The starting design is an 81-residue minibinder with two long helices, set against a MerR family transcriptional regulator from Gloeobacterales (possibly just one domain of it).

Target: MSSMDIRKKGYRIGELAHLAKVNPRTIDFYTREGLLDPLDRDDAHQHRYYSTAALDRLLLIKHLRGRHMSLAEIREHLKGMQQPEQREVIQTLQSLCQQIDSLHDQLEDVMPIAARSDRELLMGMTVEAMQKVATLTAVLTTLLT

Starting binder: MSEEERKKEARKEFKEELEERIELLQDYEEFASEENEELIEKVEEKSEELADLARDYLNRMRNFVKGYAEDIEEYLEEEDE

Folding the sequences together gives this model.
Amino acid sequence: MSSMDIRKKGYRIGELAHLAKVNPRTIDFYTREGLLDPLDRDDAHQHRYYSTAALDRLLLIKHLRGRHMSLAEIREHLKGMQQPEQREVIQTLQSLCQQIDSLHDQLEDVMPIAARSDRELLMGMTVEAMQKVATLTAVLTTLLT
Amino acid sequence: MSEEERKKEARKEFKEELEERIELLQDYEEFASEENEELIEKVEEKSEELADLARDYLNRMRNFVKGYAEDIEEYLEEEDE
Repeated sequence: MSSMDIRKKGYRIGELAHLAKVNPRTIDFYTREGLLDPLDRDDAHQHRYYSTAALDRLLLIKHLRGRHMSLAEIREHLKGMQQPEQREVIQTLQSLCQQIDSLHDQLEDVMPIAARSDRELLMGMTVEAMQKVATLTAVLTTLLT
Repeated sequence: MSEEERKKEARKEFKEELEERIELLQDYEEFASEENEELIEKVEEKSEELADLARDYLNRMRNFVKGYAEDIEEYLEEEDE
């Protein structure tokens, strides 16, 4: 199998071991410990394949072991990185909610006292609100693609 | 033209521009909310937490736009008196 086909099929344990310069038994051990996830393949063929993401994770584990981290410490470190995309999206949505609350507070501060001197602020708030509406659409579209 | 006439004309132009922008914001928010509700339904298949946060944001935005339009209209009417 040529190296150009790897992205569609994935790496066999031997190929992964060669690329990462580790013993294949180490890969099997990390898989059993839940530190590496094989591709979801038909087990009837009795072949286990790993993605490029698994190679990246294996190289990270190798690096952390070289820094004398225990497997338990590595597991906790990787837990903090589990689903970083989802965590970033959650933080973005929470920040957007806070930004809407801030716009509301700004409006409440301006309206009763000095609206004429704050005309540019009021105009800017309409533009900012439109941007916040568009931002949600962009976030959801990115998540789904 | 007196200074009072210039101020009155400038205020009239500001009122008209602000009212136009509010109408555009309301129209865009309504359109975008319908699109976002459809997107959120698809997101919910992946994560109920993300969908709930997105709905919370939509509701906050709707409430802001409604309150903004109402407060601005009241403000502009008070100044005309």

All structures and binding changes here come from computation, not from observation. The binder's first helix follows the target's largely hydrophobic final helix from M123 to L144, while its second also lies along the stretch from I90 to M111.

Residues numbered above 81 belong to the target, and lower numbers are the binder's unless marked otherwise. Each variant is made from and compared with the baseline, the best design so far.

## Variant 1: positions 50 and 68

With L to D at position 50 and Y to M at position 68, the design is predicted to bind worse, and its placement is uncertain. L50 sits among V89, I90 and L143, probably a poor home for a charge. Methionine also lacks the hydroxyl that lets Y68 hydrogen-bond to the L122 backbone. Both changes are dropped.

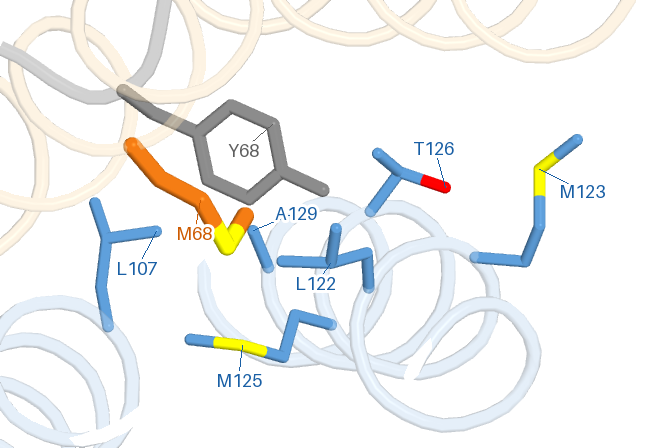
Y to M at position 68 near L107, L122 and T126, overlaid on the earlier pose, with the old side chain gray, the new one orange and target residues blue. Here and below, any dashes link polar atoms that lie close in one sampled model; the description keeps to bonds found in a majority of the models.

## Variant 2: positions 57 and 61

Y to V at position 57 and M to L at position 61 are expected to enhance affinity greatly. V57 gives up tyrosine's backbone hydrogen bond to K132 and nestles against L93, L96 and L136, while L61 keeps methionine's neighbors, I100, K132 and V133. Compact side chains may let the second helix seat better. Elsewhere, E17 gains a salt bridge to target K21, and R21 bonds to the backbone of target H18 and L19. This becomes the baseline.

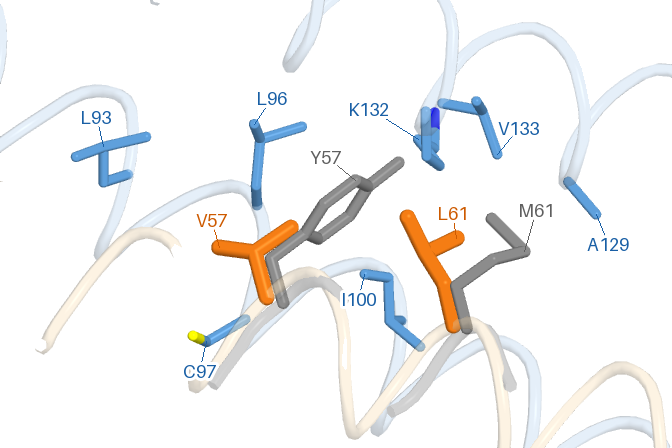
Y to V at position 57 and M to L at position 61, near L93, I100 and V133.

## Variant 3: positions 39 and 64

The model makes binding far less likely after L to Q at position 39 and F to Y at position 64. Q39 loses L140, and Y64 trades L103 and L107 for I100 and V133 as the binder moves. The added hydroxyl may be unwelcome in this greasy pocket, though neither change is tested alone. The baseline stays.

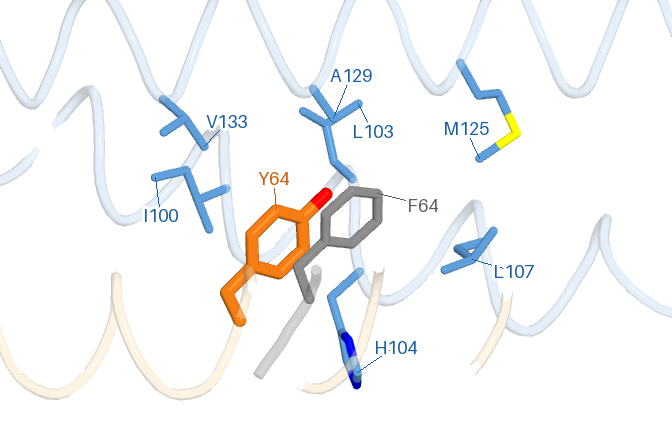
F to Y at position 64, among I100, L103, H104 and L107.

## Variant 4: positions 54 and 61

A to I at position 54 with L to N at position 61 is predicted to destabilize the complex severely, leaving no reliable placement. Isoleucine may be too large where A54 just grazes L93, L136 and L140, and asparagine puts a polar amide where L61 meets I100 and V133. Neither is kept.

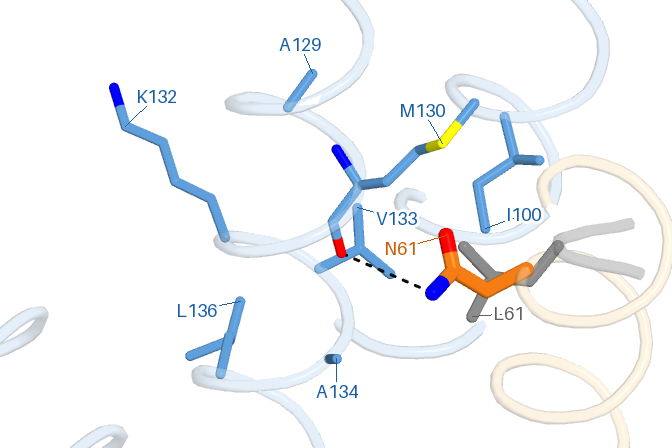
L to N at position 61, near I100, V133 and L136.

## Variant 5: positions 28, 34 and 53

Y to K at position 28, E to T at position 34 and L to F at position 53 give what is expected to be a much weaker binder. K28 forms a salt bridge with target D56 but loses V133 and target L55. F53 loses I90, and position 34 has no consistent partner either way. The new charge pair apparently cannot offset the other losses, and the baseline holds.

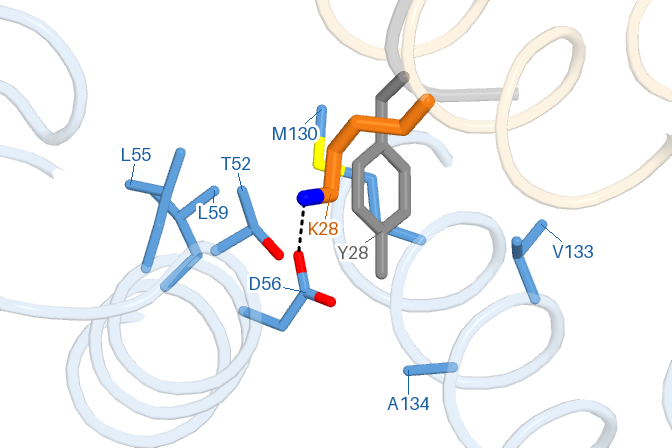
Y to K at position 28, near target L55, D56 and M130.

## Variant 6: positions 14, 50 and 68

After F to Y at position 14, L to W at position 50 and Y to G at position 68, predicted binding is far worse and the pose is doubtful. Glycine removes the ring lying against L107, L122, M125 and T126, and tends to weaken helices. Tryptophan may crowd the site by I90, while Y14 adds a hydroxyl near M123. All three are discarded.

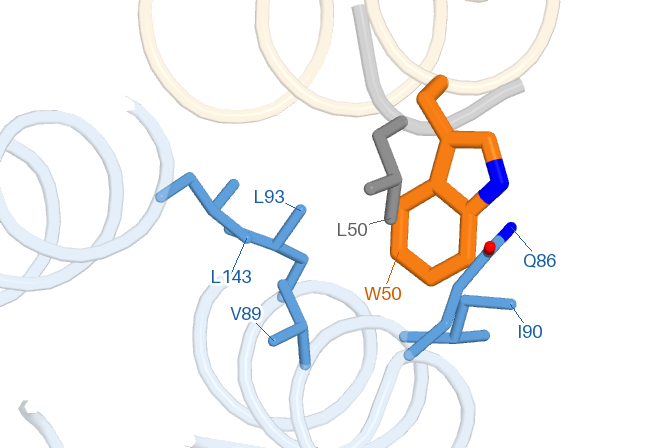
L to W at position 50, overlaid on the earlier pose near V89, I90 and L143.

## Variant 7: positions 21 and 39

R to V at position 21 and L to M at position 39 are expected to reduce affinity. R21 reaches M123, T126 and target H18 and L19, whereas V21 touches only T126 and may simply be too short. M39 adds T137 to its contacts with L140 and L144, but the pair is not carried forward.

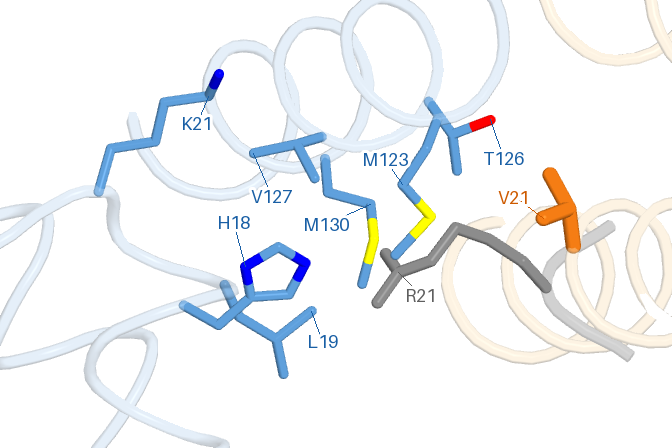
R to V at position 21, near M123, T126 and target L19.

## Variant 8: positions 24 and 36

Combining L to W at position 24 with N to F at position 36 makes binding much less likely, by the model, which cannot place the binder with confidence. L24 rests against target L19, and N36 hydrogen-bonds to T137 beside L136 and L140. One or both rings may be too bulky. The baseline is unchanged.

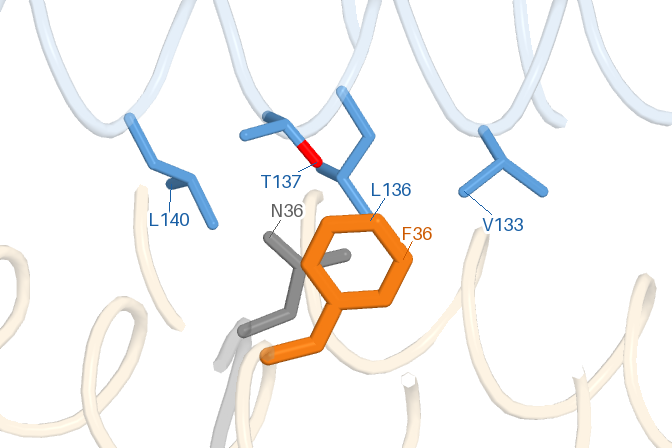
N to F at position 36, overlaid on the earlier pose near L136, T137 and L140.

## Variant 9: positions 28, 67 and 68

Y to F at position 28, G to S at position 67 and Y to R at position 68 are predicted to destabilize the complex sharply. The binder repositions, F28 loses the hydrogen bond to target D56, and S67 only brushes H104. R68 bonds to H104 and keeps L107 but leaves L122, M125 and T126, a plausible source of the loss. None is retained.

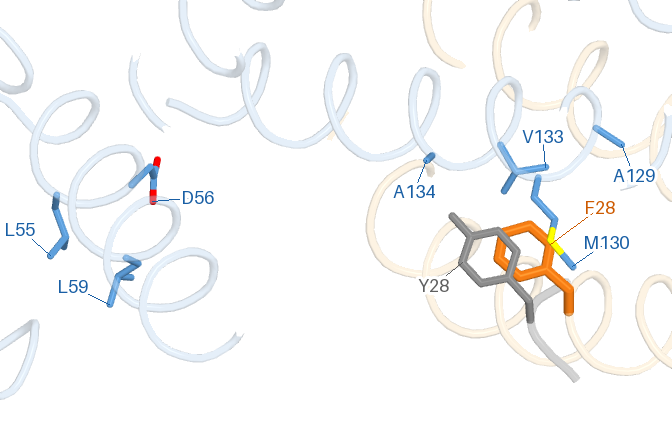
Y to F at position 28, near target D56, M130 and V133.

## Variant 10: positions 18 and 47

A far weaker binder is expected from L to I at position 18 and S to V at position 47, and its position on the target is unclear. L18 touches M123, and S47, in the connecting loop, hardly reaches Q86. These contacts explain little, though valine might strain the turn. The baseline stands.

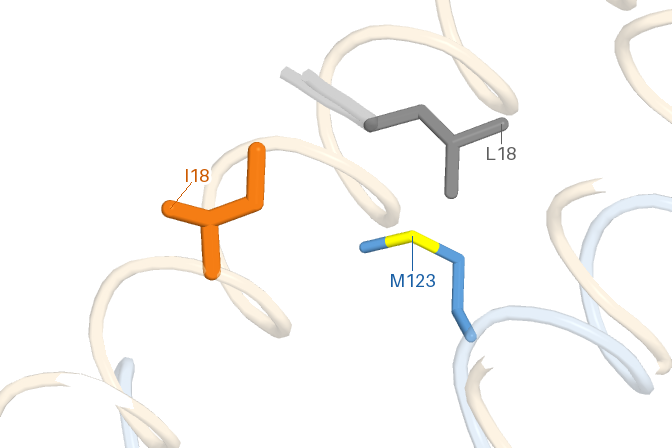
L to I at position 18, overlaid on the earlier pose beside M123.

## Variant 11: positions 28 and 50

Y to F at position 28 and L to I at position 50 leave predicted affinity about the same. I50 keeps all of leucine's partners. F28 retains M130 and V133 without the bond to target D56, which hints that variant 9 suffered mainly from its other changes. The baseline is kept.

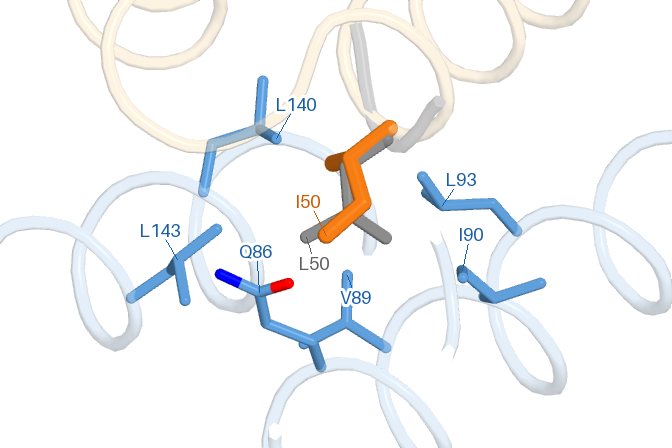
L to I at position 50, among Q86, V89, I90 and L143.

## Variant 12: positions 21, 25 and 36

R to M at position 21, L to F at position 25 and N to L at position 36 are predicted to stabilize the complex. M21 gives up arginine's hydrogen bonds but lies along L122, M123 and T126, and it removes a positive charge near target K21. F25 extends from T126 to A129 and M130, while L36 touches L136 and T137 without asparagine's hydrogen bond. Nonpolar coverage of this helix seems to outweigh the lost polar contacts. All three enter the baseline.

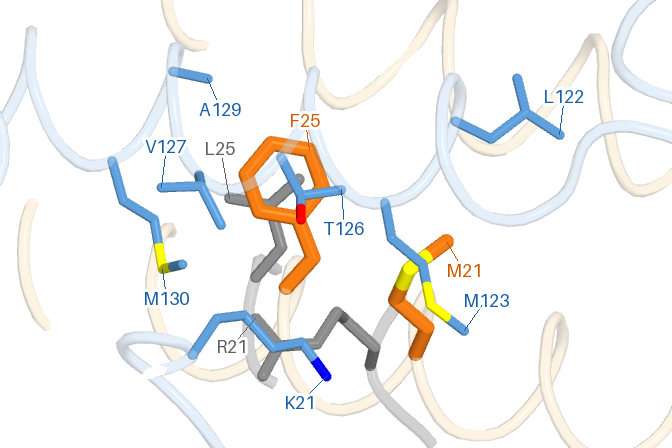
R to M at position 21 and L to F at position 25, near M123, T126 and M130.

## Variant 13: positions 28 and 39

With Y to F at position 28 and L to K at position 39, binding is about as likely as before, by the model. The binder settles differently, with F28 against V133 and A134 and no longer bonded to target D56. K39 swaps L140 for T141 and keeps L144, presumably using its hydrocarbon stem. The pair is not adopted.

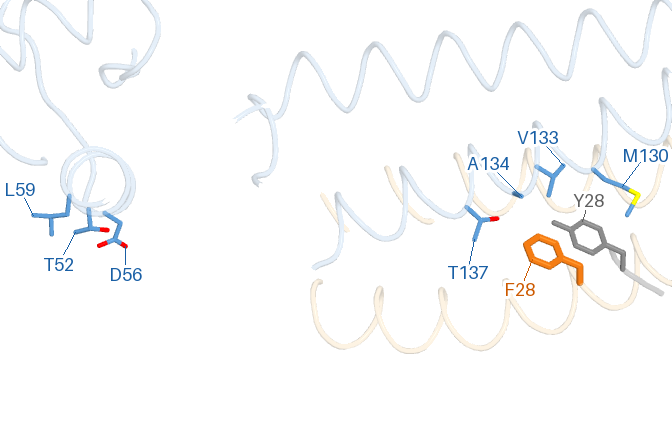
Y to F at position 28, near target D56, V133 and A134.

## Variant 14: positions 24 and 60

L to F at position 24 and R to Y at position 60 are expected to cut affinity heavily. F24 reaches M130 and V133, and Y60 hydrogen-bonds to C97 and D101, but the salt bridge from R60 to D101 is gone. The binder also moves, pulling Y28 off M130. New contacts may come at the expense of overall fit, and both changes are dropped.

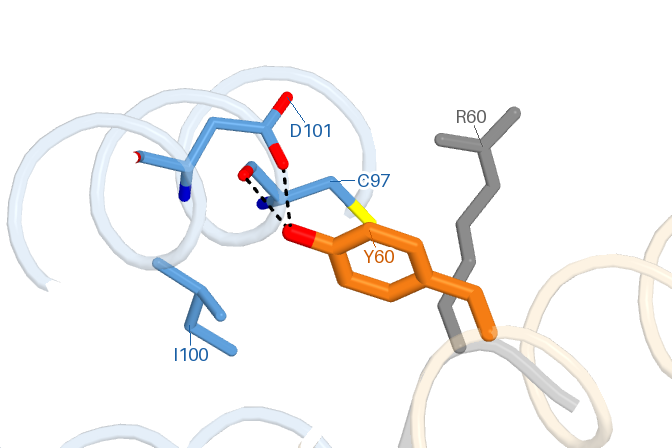
R to Y at position 60, beside C97, I100 and D101.

## Variant 15: positions 39 and 50

The design is predicted to bind better with L to K at position 39 and L to I at position 50. K39 again meets T141 and L144, while I50 keeps only L143. As the binder reseats, F14 and L18 gain M123, and L18 also reaches T126, which may explain more than the local contacts do. Each change was earlier neutral alongside F28, so neither earns sole credit. This is the new baseline.

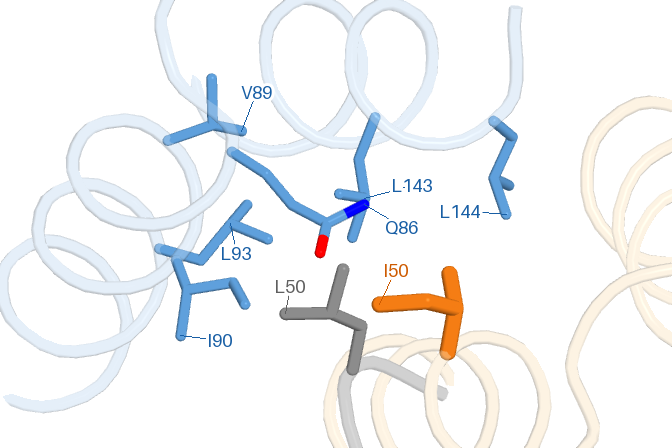
L to I at position 50, near I90, L143 and L144.

## Variant 16: positions 7 and 28

K to M at position 7 and Y to L at position 28 have little effect on predicted binding. K7 only skims R119, and M7 has no lasting partner. L28 loses the bond to target D56 and most of tyrosine's packing, suggesting that neither is essential here. The baseline remains.

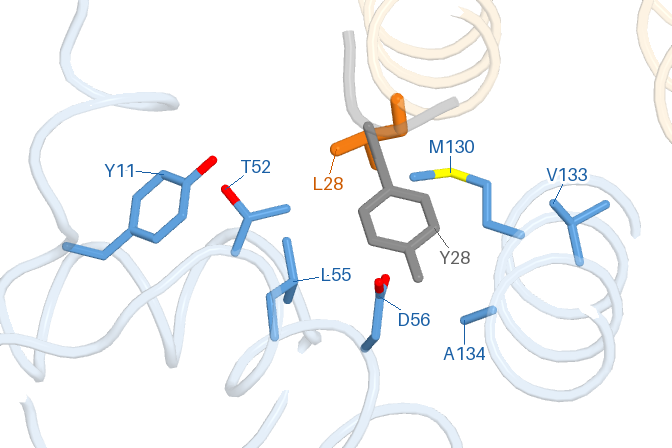
Y to L at position 28, near target T52, D56 and M130.

## Variant 17: positions 31 and 78

Expected affinity is essentially unchanged by F to Q at position 31 and E to D at position 78. Q31 replaces ring contact with a hydrogen bond to target T52, and the shorter D78 loses the salt bridge to R116. Both sites lie at the rim, which may explain the tolerance. Neither change is taken up.

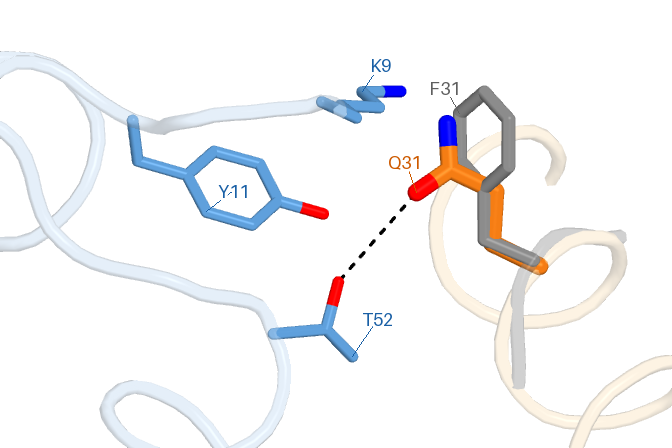
F to Q at position 31, near target Y11 and T52.

## Variant 18: positions 40 and 50

I to N at position 40 and I to R at position 50 make the binder far less likely to bind, by the model, with no dependable pose. The two isoleucines cover L144 and L143 respectively, and polar replacements probably suit those leucines poorly. Both are discarded.

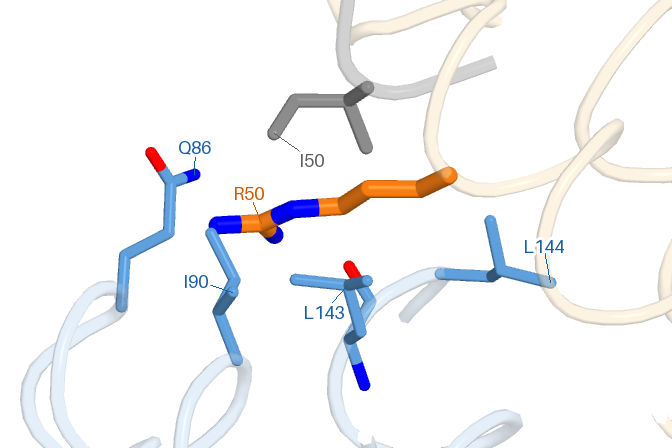
I to R at position 50, overlaid on the earlier pose near L143 and L144.

## Variant 19: positions 18 and 31

L to I at position 18 and F to R at position 31 yield a design predicted to bind about equally well. I18 keeps L122, M123 and T126, pointing toward V47 as the trouble in variant 10, although the baseline differs. R31 leaves target T52 for target K9 and Y11, bonding to the K9 backbone. The baseline stays.

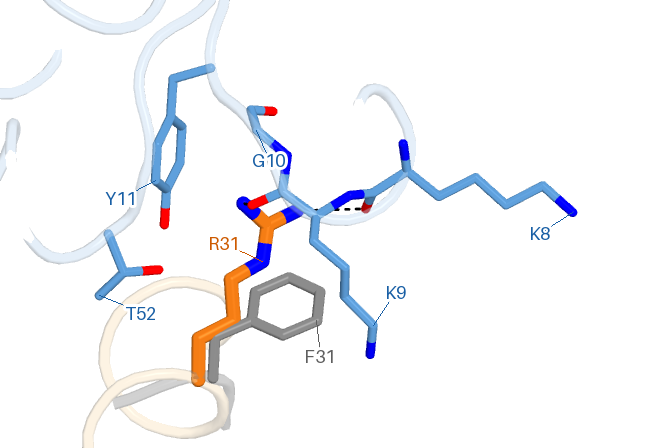
F to R at position 31, near target K9, Y11 and T52.

## What the predictions favor

The best design is variant 15, carrying M21, F25, L36, K39, I50, V57 and L61. It is predicted to bind far better than the start, with a confidently modelled interface.

Final binder: MSEEERKKEARKEFKEELEEMIELFQDYEEFASEELEEKIEKVEEKSEEIADLARDVLNRLRNFVKGYAEDIEEYLEEEDE

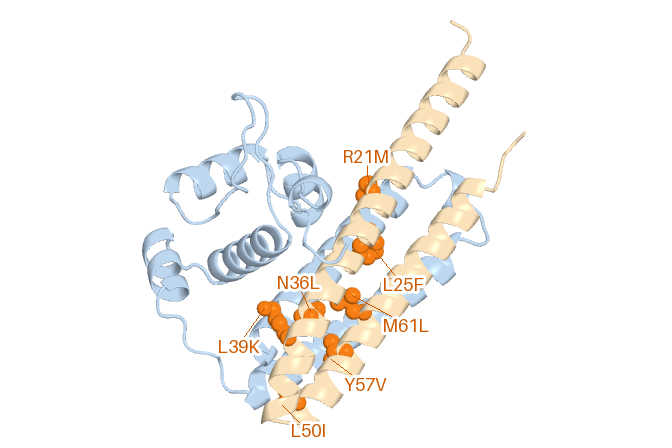
The final complex, with the target pale blue, the binder pale orange and side chains that differ from the start as orange spheres.

The predictions favor a mostly nonpolar face fitted to the target's helices, although every change was tested in combination. On the binder's second helix, that means compact aliphatic residues at 57 and 61 against L93, V133 and L136, with a small residue at 54. It also means aromatics at 64 and 68 near L103, L107 and T126, and probably arginine at 60.

On the first helix, F14, L18, M21 and F25 cover the stretch from L122 to V133. Near the turn, I40 and leucine or isoleucine at 50 cover L144 and L143, while 39 accepts lysine. Positions 28, 31 and 78 look more forgiving, and their polar contacts appear optional.

The changes to avoid are those found in designs predicted to be weaker: charge or great bulk at 50, polar residues at 40 and 61, large rings at 24 and 36, valine at 21 or 47, and replacement of F64 or Y68.